# Side-chain replacements in a nanobody designed against an extradiol dioxygenase

The target is an Alphaproteobacteria protein containing a subunit B domain of the class III extradiol ring-cleavage dioxygenases; the sequence used may cover only one domain. The binder is a 122-residue nanobody, numbered sequentially along its chain and not by an antibody scheme.

Target sequence: MHIGAGRVLAPLRDEGVVIVTSGMSFHNMRGYGDARFTEPSEHFDHWLSESVALEPAARDERLRAWESAPGARQSHPREEHLIPLFIAAGAADGPGEQIYRETVMKTVISGFAFA

Starting nanobody: QVQLQESGGGLVQAGGSLRLSCAASGTNISTDDVGWYRQAPGKERELVAGIISLGLLLYADSVKGRFTISRDNAKNTVYLQMNSLKPEDTAVYYCAVEVRDYYRPDGRELYWGQGTQVTVSS

Predicted complex (target, then binder):
């Protein structure tokens, strides 16, 4: 889990730097365009959207257990595409915001930003 | 009627390059989600590269830095530039387009071409 790396970045936020993540709720190249992944992508997108809006301590705890979330491994077979989100979440003092949400090739994809 | 016609496949030596083209009719690709998929024998089809909402680019990790997806809106055509080809890139490549429906996003249709064979010899 890379949440700890995001906390190393927290002092930069005190200088007025806004951390913007490019992490997305779905990154499965075999799942795009396949209706079997629509529902898992919706479930994980919902879970992740709720999780990023939590207060930092609760958010860190929830995100550490992301693999147990509904649709998690269908949405992210490998965790490496969630790493930017984990880093940003660990550095942020406030809730995350959904800045992008689309249905793309039968799957739901959201992007998030932290102030 | 949406129709997609792929071209540009063929046989190439490892390390070589190919450019695939996908000419579209019956839709305006400038507002669609577009992608190139591939399917190797005995494997499931996978997205190789895509251009989706807001111009976001998607690439499979195995092709990142070697393949480039682009589109020419005036020609209504999607391209896949494939450089530094490896035998592992051997597959049938398919163009796909998902026509956006702002009023019914969950009812969008995904359209496919017939595929073009790419064979990379060692």
């Amino acid at each position: 889990m890379h949440i700890g790396a995001g906390r190393v970045l927290a002092p930069l936020r005190d200088e007025g730097v806004v951390i913007v993540t490019s992490g997305m709720s779905f990154h499965n190249m075999r799942g795009y365009g396949d209706a079997r992944f629509t529902e898992p992508s919706e479930h994980f997108d919902h879970w992740l959207s709720e999780s990023v809006a939590l207060e930092p301590a609760a958010r860190d705890e929830r995100l550490r257990a992301w693999e147990s979330a509904p649709g998690a491994r269908q949405s992210h077979p490998r965790e490496e595409h969630l790493i930017p989100l984990f880093i940003a979440a660990g550095a942020a003092d406030g809730p995350g915001e959904q800045i992008y949400r689309e249905t793309v090739m039968k799957t739901v994809i959201s992007g998030f930003a932290f102030a | 009627q949406v129709q997609l016609q792929e071209s540009g496949g063929g046989l190439v030596q490892a390390g070589g390059s190919l450019r695939l083209s996908c000419a579209a009719s019956g839709t305006n690709i400038s507002t669609d989600d577009v992608g190139w998929y591939r399917q190797a024998p005995g494997k499931e089809r996978e997205l190789v590269a895509g251009i989706i909402s807001l111009g976001l680019l998607l690439y499979a990790d195995s092709v990142k830095g070697r393949f480039t997806i682009s589109r020419d809106n005036a020609k209504n055509t999607v391209y896949l530039q494939m450089n530094s080809l490896k035998p592992e890139d051997t597959a049938v490549y398919y163009c796909a387009v998902e026509v956006r429906d702002y009023y019914r996003p969950d009812g969008r249709e995904l359209y496919w071409g017939q595929g073009t064979q790419v064979t990379v010899s060692s």

The site comprises a target loop bearing Met29, Tyr32 and Gly33, and a stretch from Tyr100 to Lys106 that passes from strand into loop. The nanobody's framework mainly meets the former, while CDR2 and CDR3 reach both. All structures and effects on binding are computed, reflecting how a predicted interface is rated, and none is measured. Each mutant is made from and compared with the current lead, initially the starting nanobody.

## Gly35Glu/Ser53Gln/Leu58Gly

In the predictions, Gly35Glu/Ser53Gln/Leu58Gly appears to compromise binding severely. No reliable complex is obtained. In the lead, CDR1 Gly35 grazes target Met105, while CDR2 Ser53 and Leu58 rest against target Glu102 and Tyr32, respectively. A charge beside the methionine and the loss of the leucine side chain are both plausible causes.

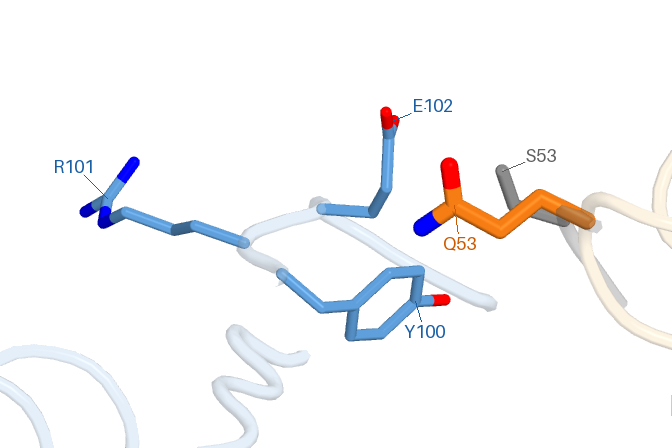
Ser53Gln overlaid on the lead's pose near target Tyr100, Arg101 and Glu102, with the old side chain gray, the new one orange and target residues blue. Dashes in these pictures mark polar contacts in a single prediction; some don't hold up in repeat predictions, and the text doesn't count them.

## Ser53Val/Leu58Tyr/Pro105His

According to the model, Ser53Val/Leu58Tyr/Pro105His probably impairs recognition greatly. The mutant has no dependable pose. CDR3 Pro105 makes no lasting contact in the lead, so suspicion falls on CDR2, where a bulky ring replaces the leucine against target Tyr32 and valine removes a hydroxyl beside target Glu102.

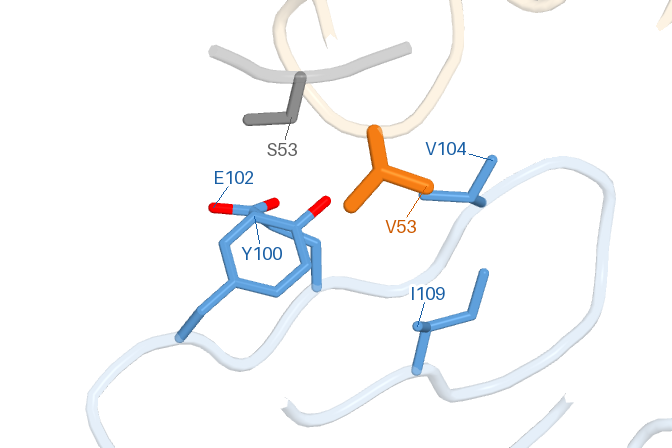
Ser53Val overlaid on the lead's pose near target Tyr100, Glu102 and Val104.

## Ile52Phe/Glu98Leu/Arg100Tyr

With Ile52Phe/Glu98Leu/Arg100Tyr in place, the target is predicted to be engaged far worse than by the current lead. The nanobody cannot be placed confidently. In the lead's CDR3, Glu98 hydrogen-bonds to the backbone of target Met105 and Lys106, and Arg100 forms a salt bridge with target Glu102; neither new side chain can do the same. Phenylalanine also adds bulk where CDR2 Ile52 meets target Val104.

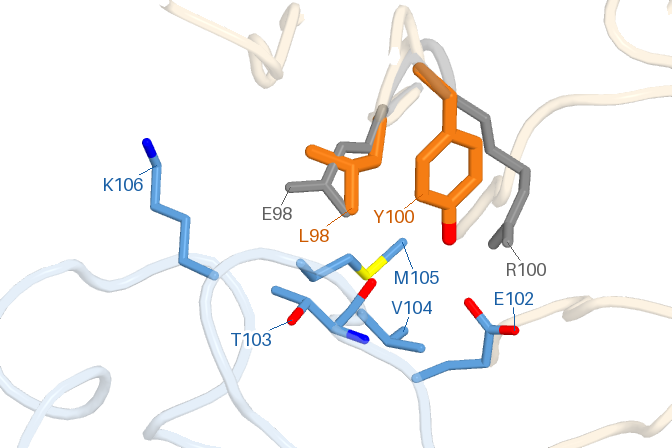
Glu98Leu/Arg100Tyr overlaid on the lead's pose beside target Glu102 to Lys106.

## Ser53Asn/Tyr59Asn/Leu110Gly

Mutant Ser53Asn/Tyr59Asn/Leu110Gly shows a large loss in computed affinity. No credible pose emerges. Glycine removes the CDR3 side chain lying against target Gly33 and Lys106 and may loosen the loop. The CDR2 asparagines replace Ser53, next to target Glu102, and Tyr59, which only brushes target His27 and Met29.

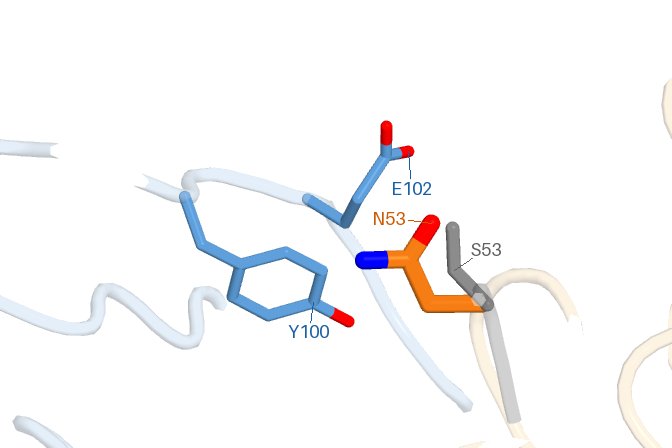
Ser53Asn overlaid on the lead's pose near target Tyr100 and Glu102.

## Ser53Ile/Leu54Gly/Glu109Thr

Mutant Ser53Ile/Leu54Gly/Glu109Thr is predicted to be roughly affinity-preserving, and is not carried forward. In a shifted pose, Ile53 reaches target Tyr100 and Val104 as well as Glu102, while its CDR2 neighbour Gly54 gives up the leucine's contact with target Tyr100. These effects may cancel. CDR3 position 109 has no stable contact before or after.

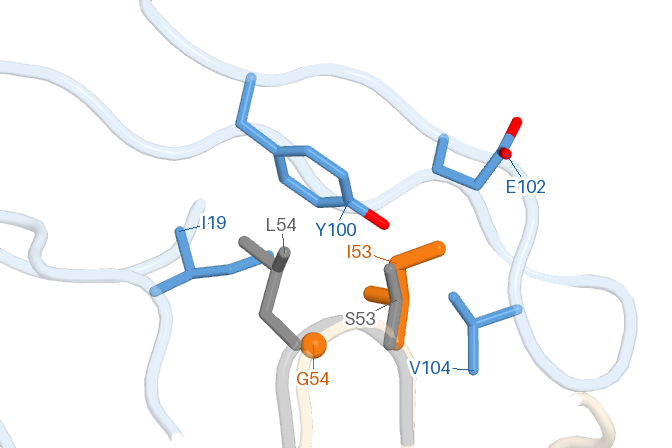
Ser53Ile/Leu54Gly near target Ile19, Tyr100, Glu102 and Val104, with the lead overlaid on the new pose.

## Glu98Asp/Asp106Arg/Arg108Lys

The predicted affinity of Glu98Asp/Asp106Arg/Arg108Lys comes out ahead, and this CDR3 mutant becomes the current lead. The shorter Asp98 still hydrogen-bonds to the backbone of target Met105, though no longer to that of Lys106. Lys108 keeps the arginine's bond to the backbone of target Thr103 and adds a salt bridge to target Glu102, which now also hydrogen-bonds with nanobody Ser53. Position 106 stays out of contact. Better pairing of the target's acidic group may explain the gain, although no replacement is isolated.

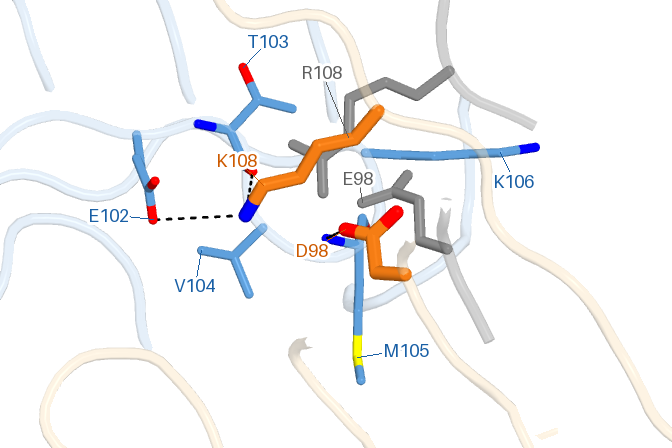
Glu98Asp/Arg108Lys beside target Glu102 to Lys106.

## Gly35Asp/Leu56Tyr/Arg100Tyr

As modelled, Gly35Asp/Leu56Tyr/Arg100Tyr appears to compromise binding heavily. The complex is too uncertain to interpret. Two features recur from earlier mutants: an acid at position 35, near target Met105, and removal of the Arg100 charge that pairs with target Glu102. Tyrosine also enlarges CDR2 position 56, where leucine rests on target Met24.

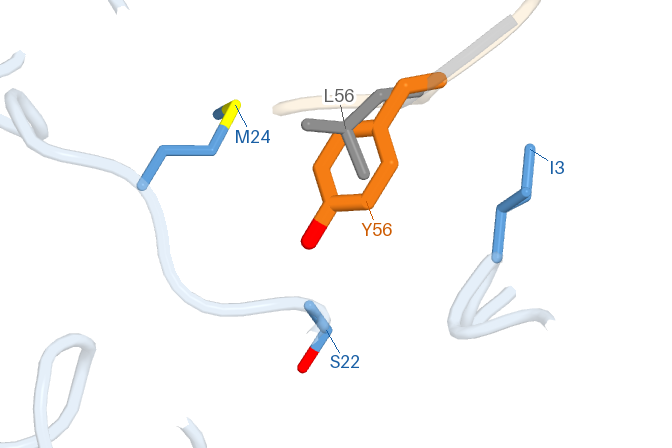
Leu56Tyr overlaid on the lead's pose near target Ile3, Ser22 and Met24.

## Gly55Asp/Asp98Arg/Lys108Arg

The model indicates that Gly55Asp/Asp98Arg/Lys108Arg probably impairs recognition profoundly. It yields no trustworthy pose. Arg108 is accommodated in the starting nanobody, and CDR2 Gly55 has no persistent contact. Asp98Arg is therefore the likeliest cause, putting a long cation where a short acid bonds to the backbone of target Met105.

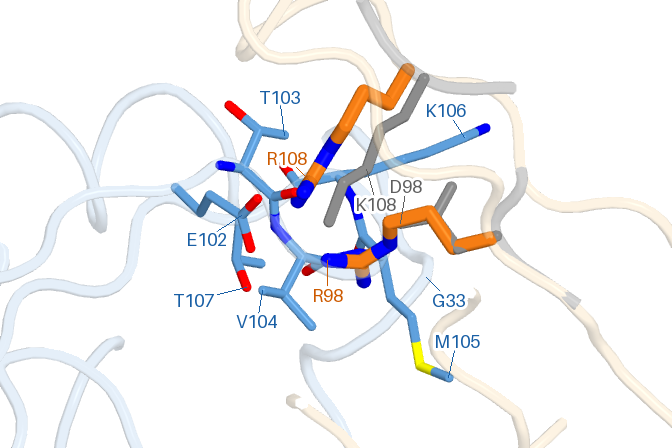
Asp98Arg/Lys108Arg overlaid on the lead's pose near target Gly33 and Glu102 to Thr107.

## Leu58Asp/Asp98Ser/Arg106Ser

With Leu58Asp/Asp98Ser/Arg106Ser in place, modelled engagement is much poorer than for the current lead. No pose is well defined. Aspartate brings charge to the spot where leucine contacts target Met29 and Tyr32, and Ser98 may be too short to reach the backbone of target Met105. Arg106 has no regular partner to lose.

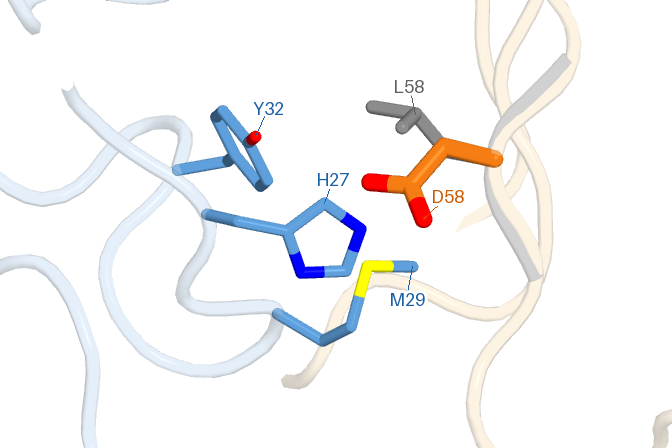
Leu58Asp overlaid on the lead's pose near target His27, Met29 and Tyr32.

## Asp33Ile/Leu54Met/Leu110Trp

Mutant Asp33Ile/Leu54Met/Leu110Trp gives a large predicted loss in affinity. In CDR1, Ile33 retains contact with target Val104 and removes a negative charge near target Glu102, while Met54 gains contact with target Tyr100. However, Trp110 leaves target Gly33 and only skims Lys106, and nanobody Lys108 loses its bonds to target Glu102 and Thr103. The large ring may displace CDR3.

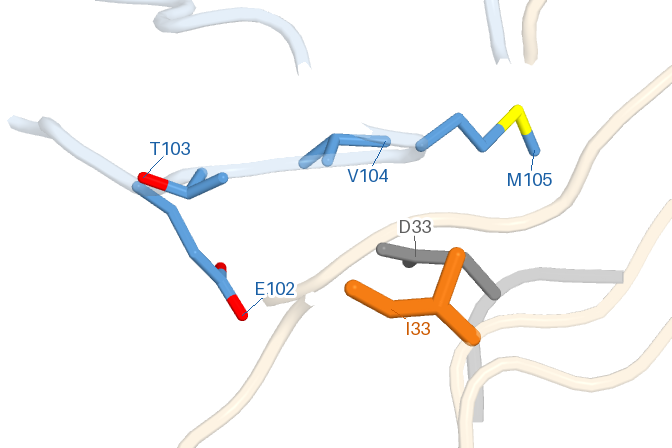
Asp33Ile beside target Glu102 to Met105.

## Leu58Ala/Asp98Asn/Arg106Lys

Mutant Leu58Ala/Asp98Asn/Arg106Lys is computed to be strongly affinity-lowering. The nanobody finds no convincing placement. Alanine offers little surface to target Met29 and Tyr32, and asparagine keeps the shape of Asp98 but lacks its charge, possibly weakening the bond to the backbone of target Met105. The replacement at non-contacting position 106 is conservative.

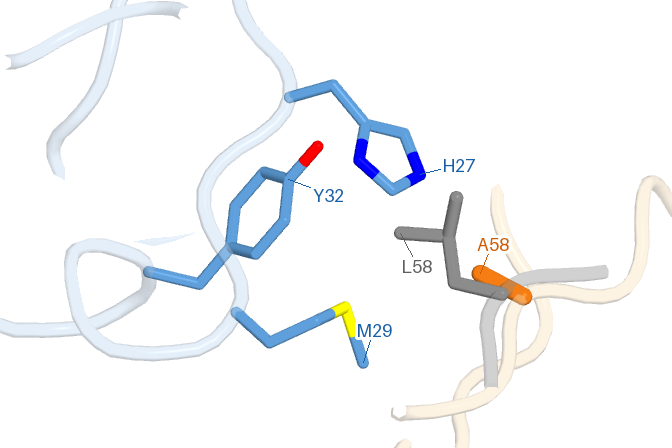
Leu58Ala overlaid on the lead's pose near target His27, Met29 and Tyr32.

## Asp33Trp/Leu54Trp/Arg106Glu

The modelled affinity of Asp33Trp/Leu54Trp/Arg106Glu falls far behind that of the current lead. Yet Trp33 lies against target Glu102 and Val104, and Trp54 both packs and hydrogen-bonds with target Tyr100. Glu106 grazes target Thr103, and nanobody Leu110 takes over from framework Leu47 against target Met105. These contacts do not explain the loss.

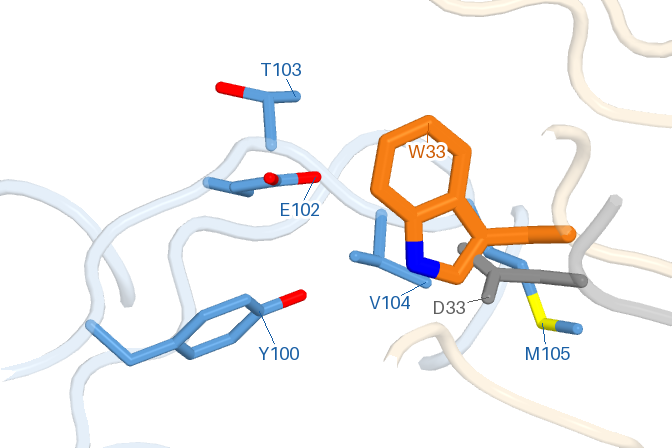
Asp33Trp near target Tyr100, Glu102, Val104 and Met105.

## Ile52Gly/Tyr59Asp/Leu110Pro

In the predictions, Ile52Gly/Tyr59Asp/Leu110Pro appears to be about neutral, so the current lead stands. The pose shifts, with Gly52 barely reaching target Val104 and position 59 remaining peripheral. Pro110 contacts target Gly33 and Lys106, suggesting that a compact nonpolar side chain suffices there. A new bond from nanobody Asp33 to the backbone of target Met105 may offset losses, including the salt bridge between framework Glu44 and target Arg36.

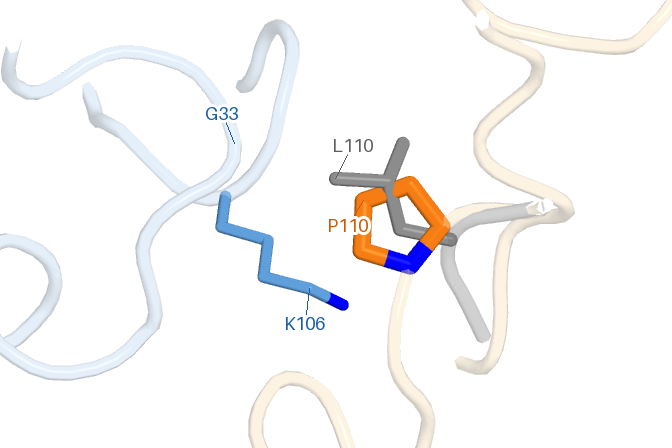
Leu110Pro near target Gly33 and Lys106, with the lead overlaid on the new pose.

## Ile52Val/Leu56Ser/Asp98Ile

According to the model, Ile52Val/Leu56Ser/Asp98Ile probably impairs recognition severely. The nanobody adopts a different pose: Val52 moves from target Val104 to Met29, Ser56 leaves target Met24, and Ile98 settles on target Met29 and Tyr32. An isoleucine side chain cannot hydrogen-bond to the backbone of target Met105, which may release the original arrangement.

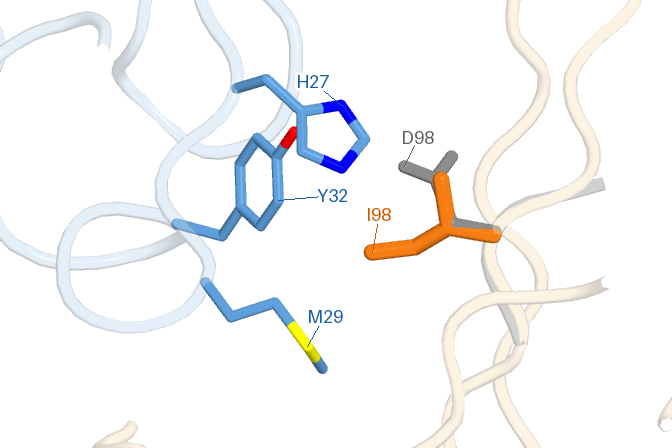
Asp98Ile near target His27, Met29 and Tyr32, with the lead overlaid on the new pose.

## Ser53Asp/Gly55Asn/Leu56Pro

With Ser53Asp/Gly55Asn/Leu56Pro in place, the target is expected to be engaged less well than by the current lead. Asp53 loses the serine's hydrogen bond to target Glu102, perhaps through charge repulsion, and only brushes target Tyr100. Pro56 no longer reaches target Met24, and position 55 remains out of contact.

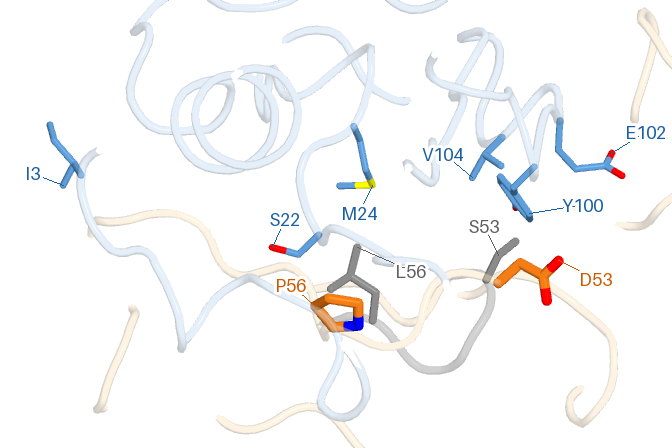
Ser53Asp/Leu56Pro near target Met24, Tyr100, Glu102 and Val104.

## Thr31Ile/Ser53Leu/Gly107Glu

Mutant Thr31Ile/Ser53Leu/Gly107Glu shows a gain in computed affinity and becomes the current lead. Leu53 trades the hydrogen bond to target Glu102 for packing across target Tyr100, Glu102 and Val104. CDR1 Ile31 makes no stable contact, and CDR3 Glu107 just touches target Lys106. As the pose shifts, nanobody Arg106 forms a salt bridge with target Glu42, while framework Leu47 loses its backbone bond to target Met29. The broader packing plausibly helps, although similar contacts by Ile53 brought no net gain in a different combination.

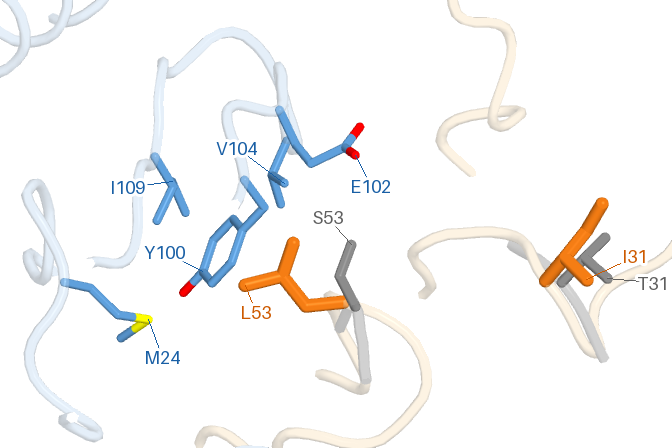
Thr31Ile/Ser53Leu with target Met24, Tyr100, Glu102, Val104 and Ile109.

## Tyr59Thr/Lys108Arg/Glu109Arg

Mutant Tyr59Thr/Lys108Arg/Glu109Arg is predicted to be approximately affinity-preserving, and is not retained. In the current lead, the backbone of Lys108 bonds to target Lys106; Arg108 instead engages target Glu102 and Thr103. Salt bridges are lost between nanobody position 109 and target Lys106, and between nanobody Arg106 and target Glu42, so the exchange may balance. Position 59 still only grazes target Met29.

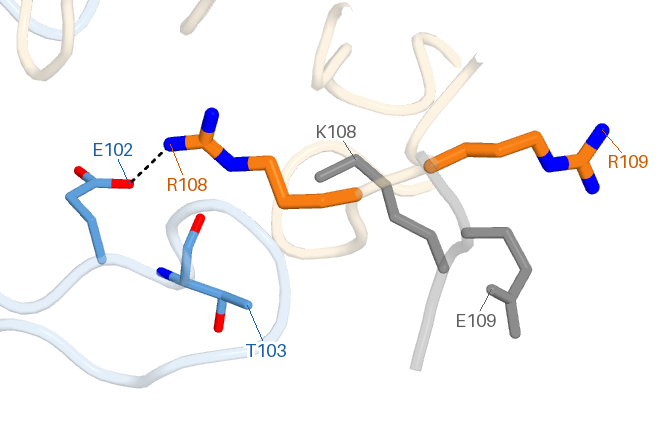
Lys108Arg/Glu109Arg near target Glu102 and Thr103, with the lead overlaid on the new pose.

## Leu56Met/Tyr102Arg/Glu109Thr

The predicted affinity of Leu56Met/Tyr102Arg/Glu109Thr comes out ahead, making it the current lead. Met56 preserves contact with target Met24. CDR3 Arg102 gives up the tyrosine's contact with target Glu102, and the salt bridges from nanobody positions 109 and 106 disappear. Meanwhile, Lys108 regains its salt bridge to target Glu102 and its bond to the backbone of target Thr103. This may contribute, but a similar exchange was neutral in the preceding mutant, so the contacts explain the gain only partly.

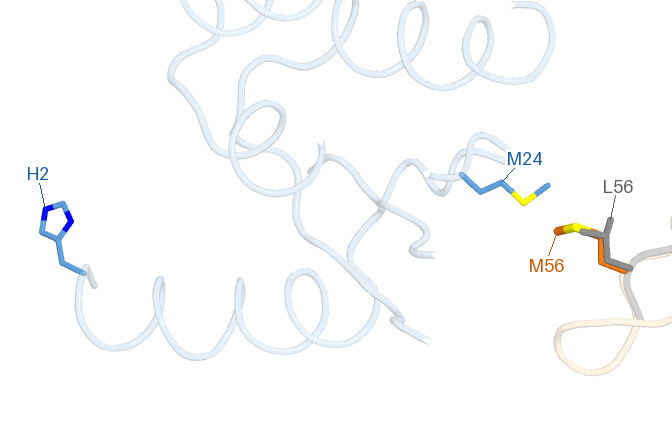
Leu56Met near target His2 and Met24.

## The resulting design and what the target favors

The best design carries Thr31Ile/Ser53Leu/Leu56Met/Glu98Asp/Tyr102Arg/Asp106Arg/Gly107Glu/Arg108Lys/Glu109Thr. Its interface is modelled with confidence, and its predicted binding is far better than that of the starting nanobody.

Final nanobody: QVQLQESGGGLVQAGGSLRLSCAASGTNISIDDVGWYRQAPGKERELVAGIILLGMLLYADSVKGRFTISRDNAKNTVYLQMNSLKPEDTAVYYCAVDVRDRYRPREKTLYWGQGTQVTVSS

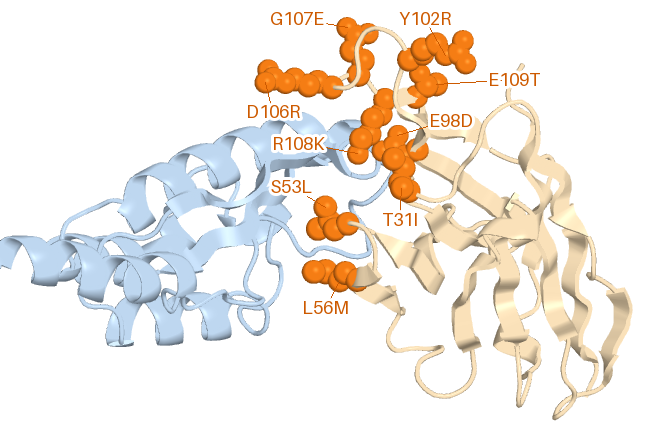
The final complex, with the target pale blue, the nanobody pale orange and side chains that differ from the start as orange spheres.

Because replacements are always combined, preferences at single positions are inferences. In CDR3, the predictions favor an acid at position 98, with aspartate bonding to the backbone of target Met105, and cations facing target Glu102: arginine at 100 and lysine or arginine at 108. Leucine or proline at 110 covers target Gly33 and Lys106.

Elsewhere they favor medium-sized nonpolar side chains: Leu53 across target Tyr100, Glu102 and Val104, methionine or leucine at 56 against target Met24, and Leu58 against target Met29 and Tyr32. The unvaried framework residues Tyr37 and Leu47 also hold that loop, while Glu44 and Asp61 pair with target Arg36 and Arg78. Nanobody positions 59 and 109 appear tolerant.

The predictions disfavor every mutant that removes the acid at 98, Arg100 or Leu58. They also argue against acids at 35 or 53, glycine or tryptophan at 110, and larger hydrophobic residues in place of Asp33, even where these add contacts.